The target is a carrier domain-containing protein from a Gemmatimonadota bacterium.

Target sequence: MERSELLKLALETLADYDTMMPSGPPDTLDEATVLFGPEGVFDSIGLVSFIAELEEAVNDEARAEITIADERALSAEKSPFRSLGALVDHVADRLGDG

Starting nanobody, numbered sequentially along the chain: DVQLQESGGGSVQAGGSLTLSCTASGLFSRKYIMGWYRQAPGKERELIATIDYEGSTNYKDSVQGRFIITRDNTGDNTKSTVTLQMNRLKPEDTAVYYCNTEHKYIRTETWGQGTRVTVSS

Here is the predicted structure of the unmutated complex.
């Protein structure tokens, strides 16, 4: 998948989780949207649910079998969950491994 | 990207009916709002009707009660077909009709190429 296609899929998946955002969704979602932590749209439950759904959607669309939250993600110097753009970059890297 | 395929235009006598159809593909979200705009010669493009994924509709006052927008979504949410049933057509309804999608939060829009509707007196 091209990065632009992956970003579109990730944004659209994120948008469907608006009801799991404790403070409600911002007016606009884009790749700068903070996912978790201060200013993040999700608490831990929302983040885990979103990651699971995104993983399924990406694997279906790309006919892949990646894991988004693996040891490599957990040990990364910068969290891939700091923004949607960072998460998309992480997912693109996982798809490249395959 | 979202892609739109429109159909259903044509010519009809005043008082008649036409149905327009628009199929959007490449959706991965339930937050796309779909709708119809129209543009008569020499006038600005105007919003006629919208429908969200759950079927909630809004209509311009001048078509309320005459036009009916409906939406059929595929089970996997990758395609949606919107239908505009236009009843009791008037010469003033003559225009090019454009299907539109807009994502509620991402704000991207996609436009159809337009479908001509002509209503003769």
């Amino acid at each position: 998948m091209e990065r632009s296609e992956l970003l579109k899929l990730a944004l659209e998946t994120l948008a469907d989780y608006d009801t799991m955002m404790p403070s409600g969704p911002p007016d606009t979602l884009d790749e700068a949207t903070v996912l978790f932590g201060p200013e993040g749209v999700f608490d831990s439950i929302g983040l885990v649910s979103f990651i699971a759904e995104l993983e399924e959607a990406v694997n279906d669309e790309a006919r892949a079998e990646i894991t988004i939250a693996d040891e490599r993600a957990l040990s990364a110097e910068k969290s891939p969950f700091r923004s949607l753009g960072a998460l998309v970059d992480h997912v693109a890297d996982r798809l490249g491994d395959g | 990207d979202v892609q739109l395929q429109e159909s259903g235009g044509g010519s009809v006598q005043a008082g008649g009916s036409l149905t327009l159809s628009c199929t959007a593909s490449g959706l991965f979200s339930r937050k796309y709002i779909m709708g119809w705009y129209r543009q008569a010669p020499g006038k600005e493009r105007e919003l006629i009707a919208t429908i969200d994924y759950e079927g909630s509709t809004n209509y311009k006052d001048s078509v309320q009660g005459r036009f009916i927008i409906t939406r059929d979504n595929t089970g996997d949410n990758t395609k949606s077909t919107v239908t505009l049933q236009m009843n009791r057509l008037k010469p003033e309804d003559t225009a090019v009709y454009y299907c539109n999608t807009e994502h509620k939060y991402i704000r991207t829009e996609t436009w159809g190429q337009g479908t001509r509707v002509t209503v003769s007196s």

All structures and binding effects described here are computed predictions, not measurements.

Problem: The starting nanobody is the first template, the design a mutant is compared with. Its CDR3 residue Tyr105 packs against the target's Ala15, Asp18, Pro25 and Leu29, hydrogen-bonds to Asp18, and pairs backbones with Leu29. What does Y105H do?

Solution: It is predicted to be very harmful, and no reliable pose emerges. A smaller, more polar ring probably covers this largely nonpolar patch poorly.

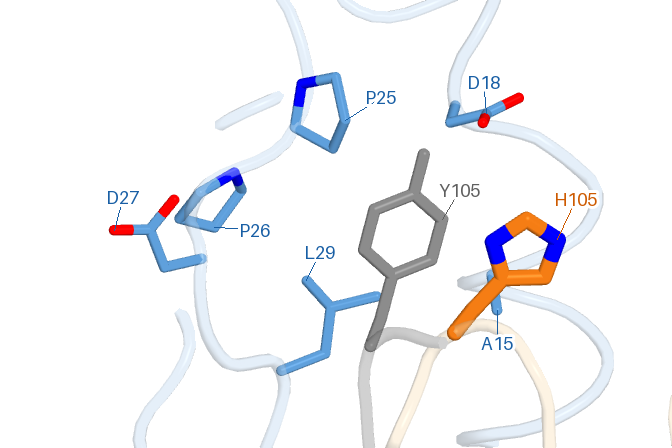
Y105H near Ala15, Asp18, Pro25 and Leu29, with the old side chain gray, the new one orange and target residues blue. Here and below, any dashes link polar atoms that lie close in one sampled model; only those that persist from model to model count as bonds in the text.

Problem: In CDR1, Phe28 rests against the target's Leu9, Glu12 and Glu61, and its backbone hydrogen-bonds to Glu12. How does F28W fare?

Solution: The mutant ranks lower, and its placement is uncertain. Tryptophan's double ring may be too bulky here.

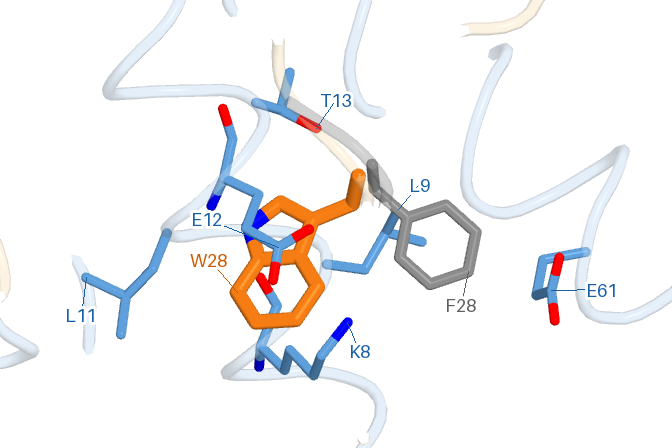
F28W, laid onto the template's pose, near the target's Leu9, Glu12 and Glu61.

Problem: Lys31 in CDR1 lies against the target's Ala15 and forms a salt bridge with Asp18. What follows from K31R?

Solution: The mutant is expected to be a much weaker binder and has no dependable pose. The positive charge remains, so arginine's broader tip may be what fits badly.

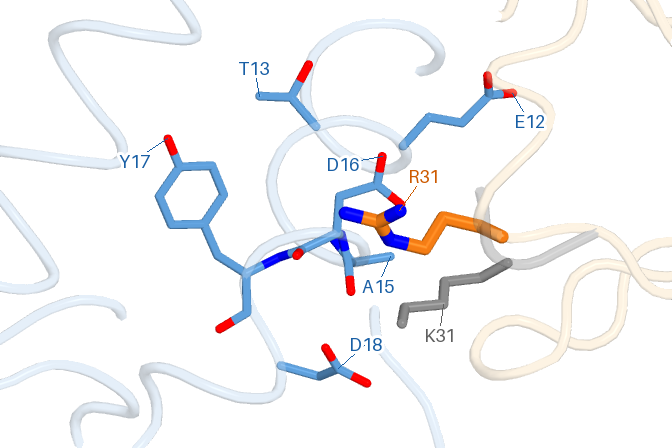
K31R, laid onto the template's pose, near the target's Ala15 and Asp18.

Problem: Back in CDR3, Tyr105 spans the target's Ala15, Asp18, Pro25 and Leu29. What happens with Y105G?

Solution: The swap is predicted to diminish binding sharply, leaving no convincing complex. Glycine has no side chain to pack, and its flexibility may loosen the backbone pairing with Leu29.

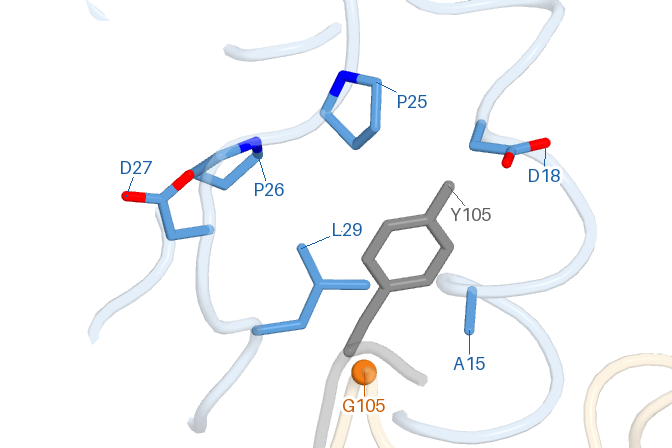
Y105G beside the target's Ala15, Asp18, Pro25 and Leu29.

Problem: The nanobody's Ser29, in CDR1, touches the target's Glu12 and hydrogen-bonds to Asp16. What is the effect of S29N?

Solution: It underperforms in silico, without a trustworthy pose. Asparagine can also donate hydrogen bonds, but may be too long for serine's place against the helix.

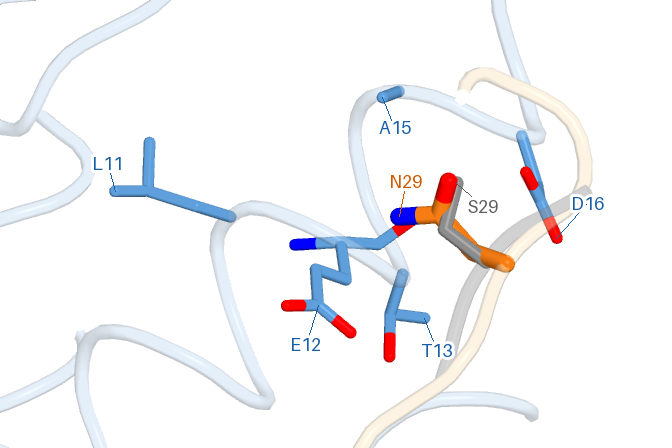
S29N, laid onto the template's pose, near the target's Glu12 and Asp16.

Problem: F28Y adds a hydroxyl to the nanobody ring that meets the target's Leu9, Glu12 and Glu61. How does it compare?

Solution: It is predicted to be helpful, and the mutant becomes the template. Tyr28 retains only the packing on Glu12, and the nanobody's Arg30 stops packing on Asp16, so these contacts do not explain the gain.

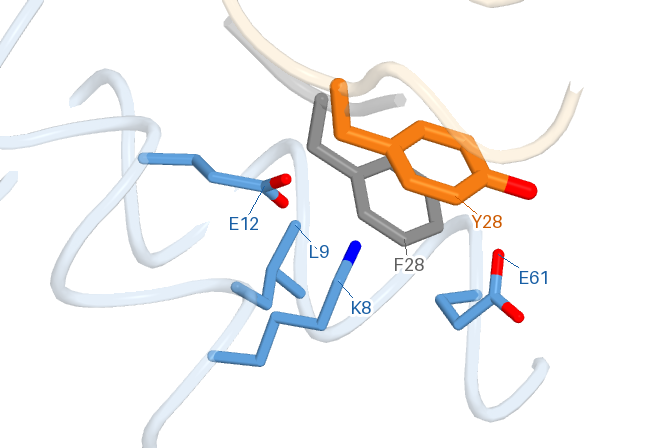
F28Y among the target's Lys8, Leu9, Glu12 and Glu61.

Problem: The nanobody's Tyr105 still covers the target's Ala15, Pro25 and Leu29 and bonds to Asp18. Where does Y105R stand?

Solution: It ranks about level, so the template stays. Arg105 keeps Pro25 and Leu29, gives up Ala15 and Asp18, and hydrogen-bonds to the backbone of Pro26. Elsewhere, the nanobody's Tyr28 gains a bond to Glu61 and Arg107 packs on Thr28, while Arg30 loses a salt bridge with Asp16 and Arg107 its bond to Asp27. Gains and losses seem to cancel, with arginine's long stem supplying some nonpolar packing.

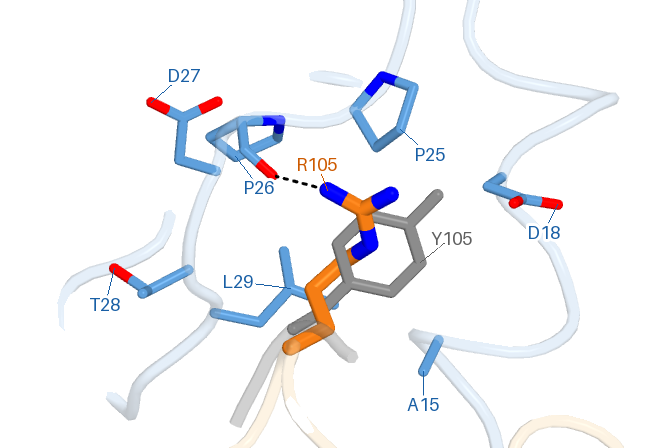
Y105R near the target's Asp18, Pro25, Pro26 and Leu29.

Problem: Y105L replaces the same tyrosine, whose hydroxyl bonds to the target's Asp18, with a branched hydrocarbon. What results?

Solution: The swap is predicted to boost binding greatly and is carried forward. Leu105 loses Asp18 but keeps Ala15, Pro25, Leu29 and the backbone pairing. The nanobody's Tyr28 gains packing on Lys8 and Glu61 and a bond to Glu61, although Arg30 loses its salt bridge with Asp16. A snug nonpolar fit apparently matters more at position 105 than reaching Asp18.

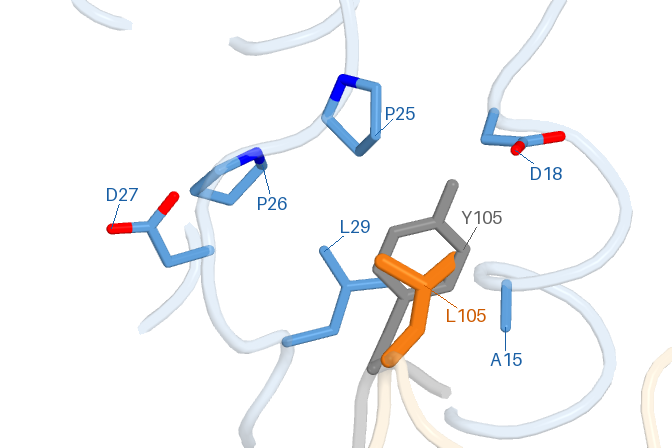
Y105L beside the target's Ala15, Asp18, Pro25 and Leu29.

Problem: In this template, Tyr28 packs on the target's Glu5, Lys8, Leu9, Glu12 and Glu61, hydrogen-bonding to Glu5 and Glu61 and, through its backbone, to Glu12. What does Y28S do?

Solution: The mutant ranks far lower. Ser28 makes only a hydrogen bond to Glu12, and the nanobody's Gly26 and Ser29 lose their hold on Lys8 and Glu12, respectively. The ring probably helps seat this whole stretch of CDR1.

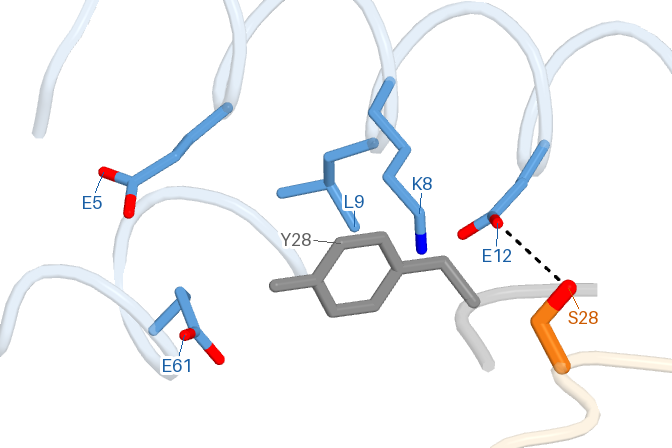
Y28S near the target's Glu5, Lys8, Leu9, Glu12 and Glu61.

Problem: His103 in CDR3 only grazes the target's Ala15. How does H103L fare?

Solution: It outperforms the template in silico and replaces it. Leu103 packs against Ala15, whose methyl group is likely better matched by a hydrocarbon than by a polar ring.

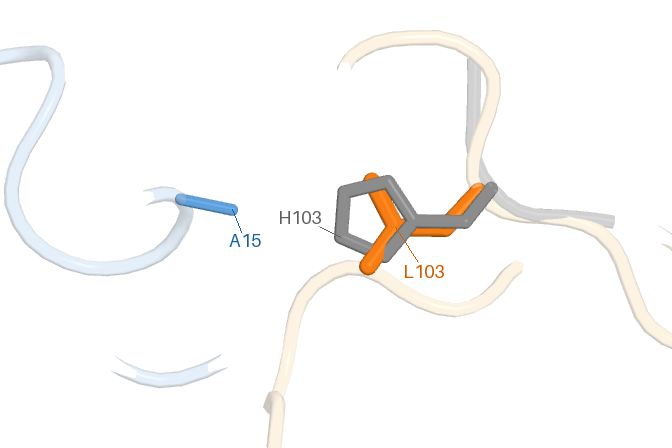
H103L beside the target's Ala15.

Problem: The nanobody's Tyr28 lies along the target's first helix, bonding to Glu5 and across to Glu61. What comes of Y28H?

Solution: It is predicted to be harmless but no improvement, and is not kept. His28 retains Leu9 and Glu12 while losing Glu5, Lys8 and Glu61. The nanobody's Asp1, Gly26 and Ser29 lose backbone bonds, while Leu105 gains packing on Thr28 and Ile106 on Leu29. A single ring seems sufficient here, perhaps helped by the closer CDR3 packing.

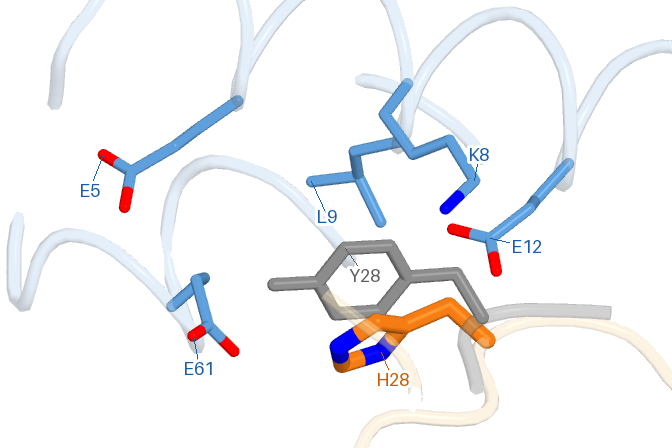
Y28H near the target's Glu5, Leu9, Glu12 and Glu61.

Problem: Glu102 in CDR3 has no lasting contact with the target. What is the effect of E102Y?

Solution: Predicted binding is essentially unchanged, and the template stands. Tyr102 finds no steady partner either, though the nanobody's Leu105 now touches Asp18. This position probably lies outside the interface.

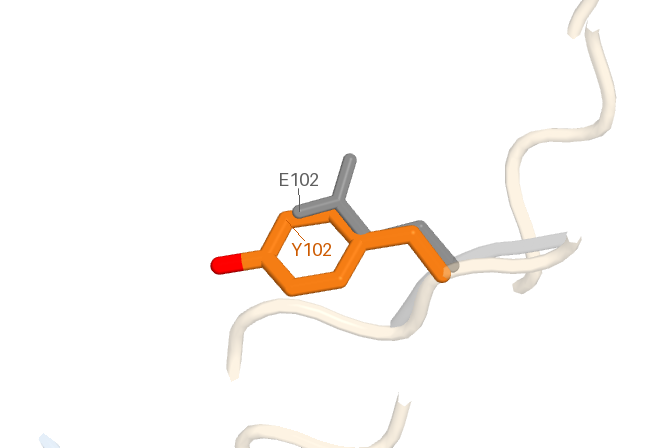
E102Y, with no target residue close enough to be drawn.

Problem: Ile106 in CDR3 packs against the target's Leu11 and Glu12. What happens with I106M?

Solution: The mutant is expected to be a far weaker binder, with no well-defined pose. Methionine is also nonpolar, so the site may depend on isoleucine's compact, branched shape.

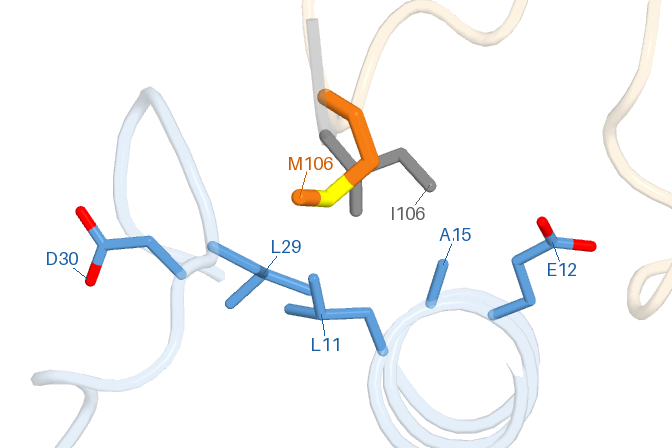
I106M, laid onto the template's pose, near the target's Leu11 and Glu12.

Problem: The nanobody's Leu105 sits on the target's Ala15, Pro25 and Leu29. With Leu103 now nearby, how does the reversal L105Y compare?

Solution: It ranks lower, so leucine stays. Tyr105 recovers its packing and hydrogen bond with Asp18, and the nanobody's Leu103 and Arg107 gain contacts with Glu12 and Asp27, respectively. However, Asp1 and Tyr28 let go of the target's Glu5. The larger ring may shift the nanobody at the expense of that edge of the interface.

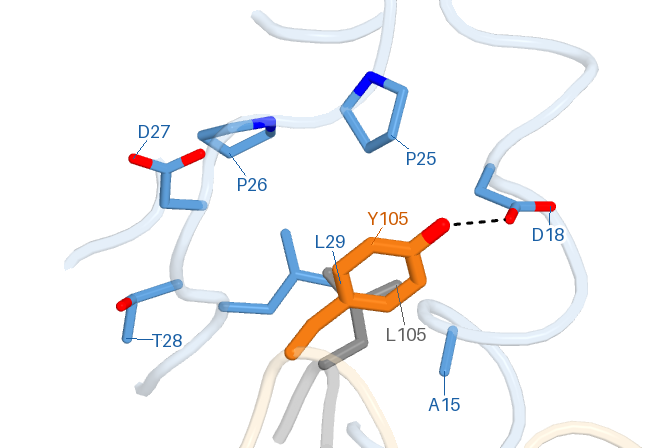
L105Y beside the target's Ala15, Asp18, Pro25 and Leu29.

Problem: Arg107 in CDR3 packs on the target's Thr28 and hydrogen-bonds to it. What follows from R107P?

Solution: The swap is predicted to be severely harmful, and no credible pose is found. Proline cannot donate a hydrogen bond, and its rigid ring may distort the loop that carries Leu105 and Ile106.

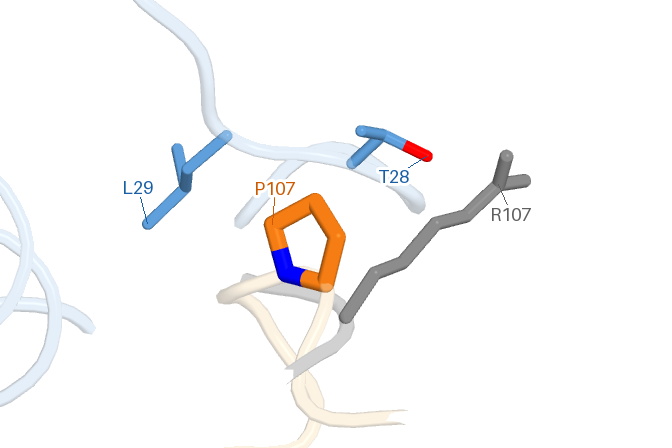
R107P near the target's Thr28 and Leu29.

Problem: The nanobody's Tyr28 touches the target's Glu5, Lys8, Leu9, Glu12 and Glu61. Where does Y28D stand?

Solution: It underperforms badly in silico and cannot be placed with confidence. Aspartate removes the ring and brings a negative charge among glutamates, which probably repel it.

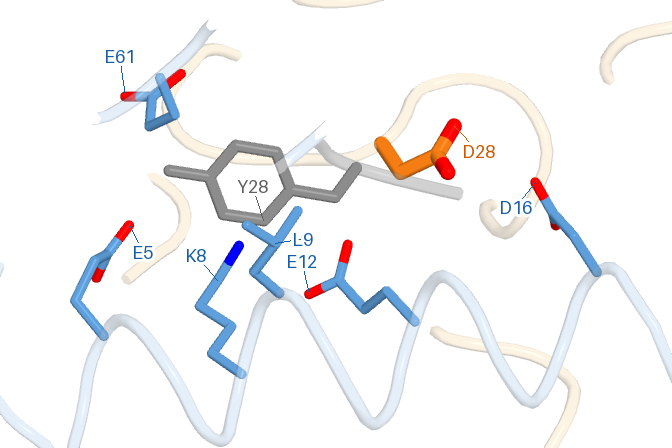
Y28D, laid onto the template's pose, near the target's Glu5, Glu12 and Glu61.

Problem: I106Q puts an amide where the nanobody's isoleucine meets the target's Leu11 and Glu12. What results?

Solution: It is predicted to diminish binding greatly, and the pose is unresolved. Like methionine, glutamine lacks isoleucine's branch near the backbone, and its polar end likely suits Leu11 poorly.

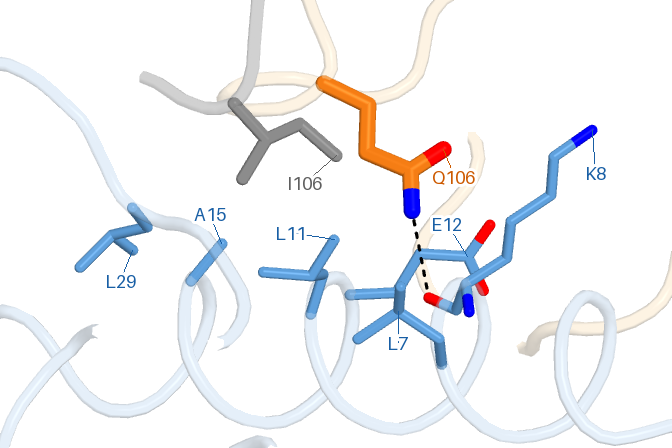
I106Q near the target's Leu11 and Glu12.

Problem: The nanobody's Arg107 both touches and hydrogen-bonds to the target's Thr28. What does R107V do?

Solution: The mutant is expected to be a weaker binder. Val107 still packs on Thr28 but makes no hydrogen bond, and the nanobody's Asp1 bond and Tyr28 packing with Glu5 disappear. Packing alone seems insufficient at this polar spot.

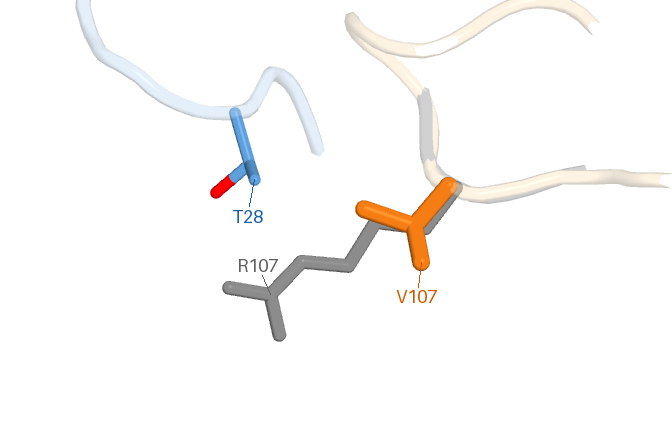
R107V beside the target's Thr28.

The best design is the last template, F28Y+H103L+Y105L, which ranks far higher than the starting nanobody and has a confidently modelled interface.

Final sequence: DVQLQESGGGSVQAGGSLTLSCTASGLYSRKYIMGWYRQAPGKERELIATIDYEGSTNYKDSVQGRFIITRDNTGDNTKSTVTLQMNRLKPEDTAVYYCNTELKLIRTETWGQGTRVTVSS

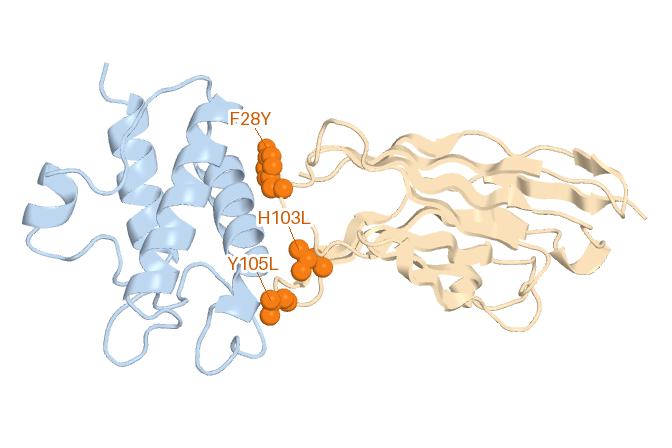
The final complex, with the target pale blue, the nanobody pale orange and the side chains from F28Y+H103L+Y105L as orange spheres.

Against this target, the predictions favor a CDR1 that follows the acidic helix. Position 28 needs a single ring over the target's Leu9 and Glu12, with tyrosine also reaching Glu5 and Glu61, and histidine doing about as well. Tryptophan, serine and aspartate are disfavored. The nanobody's small Ser29 bonds to Asp16 and Lys31 pairs with Asp18, and neither tolerates the larger relative tried. Its Tyr32 and the backbones of Asp1, Gly26 and Arg30 add hydrogen bonds along the helix, though swaps there are untested.

In CDR3, the predictions favor branched nonpolar side chains: leucine at 103 on the target's Ala15, leucine at 105 on Ala15, Pro25 and Leu29, and isoleucine at 106 on Leu11 and Glu12. Arginine at 107 supplies a hydrogen bond to Thr28, while position 102 appears to matter little. The swaps to avoid in this loop are glycine or histidine at 105, methionine or glutamine at 106, and proline or valine at 107.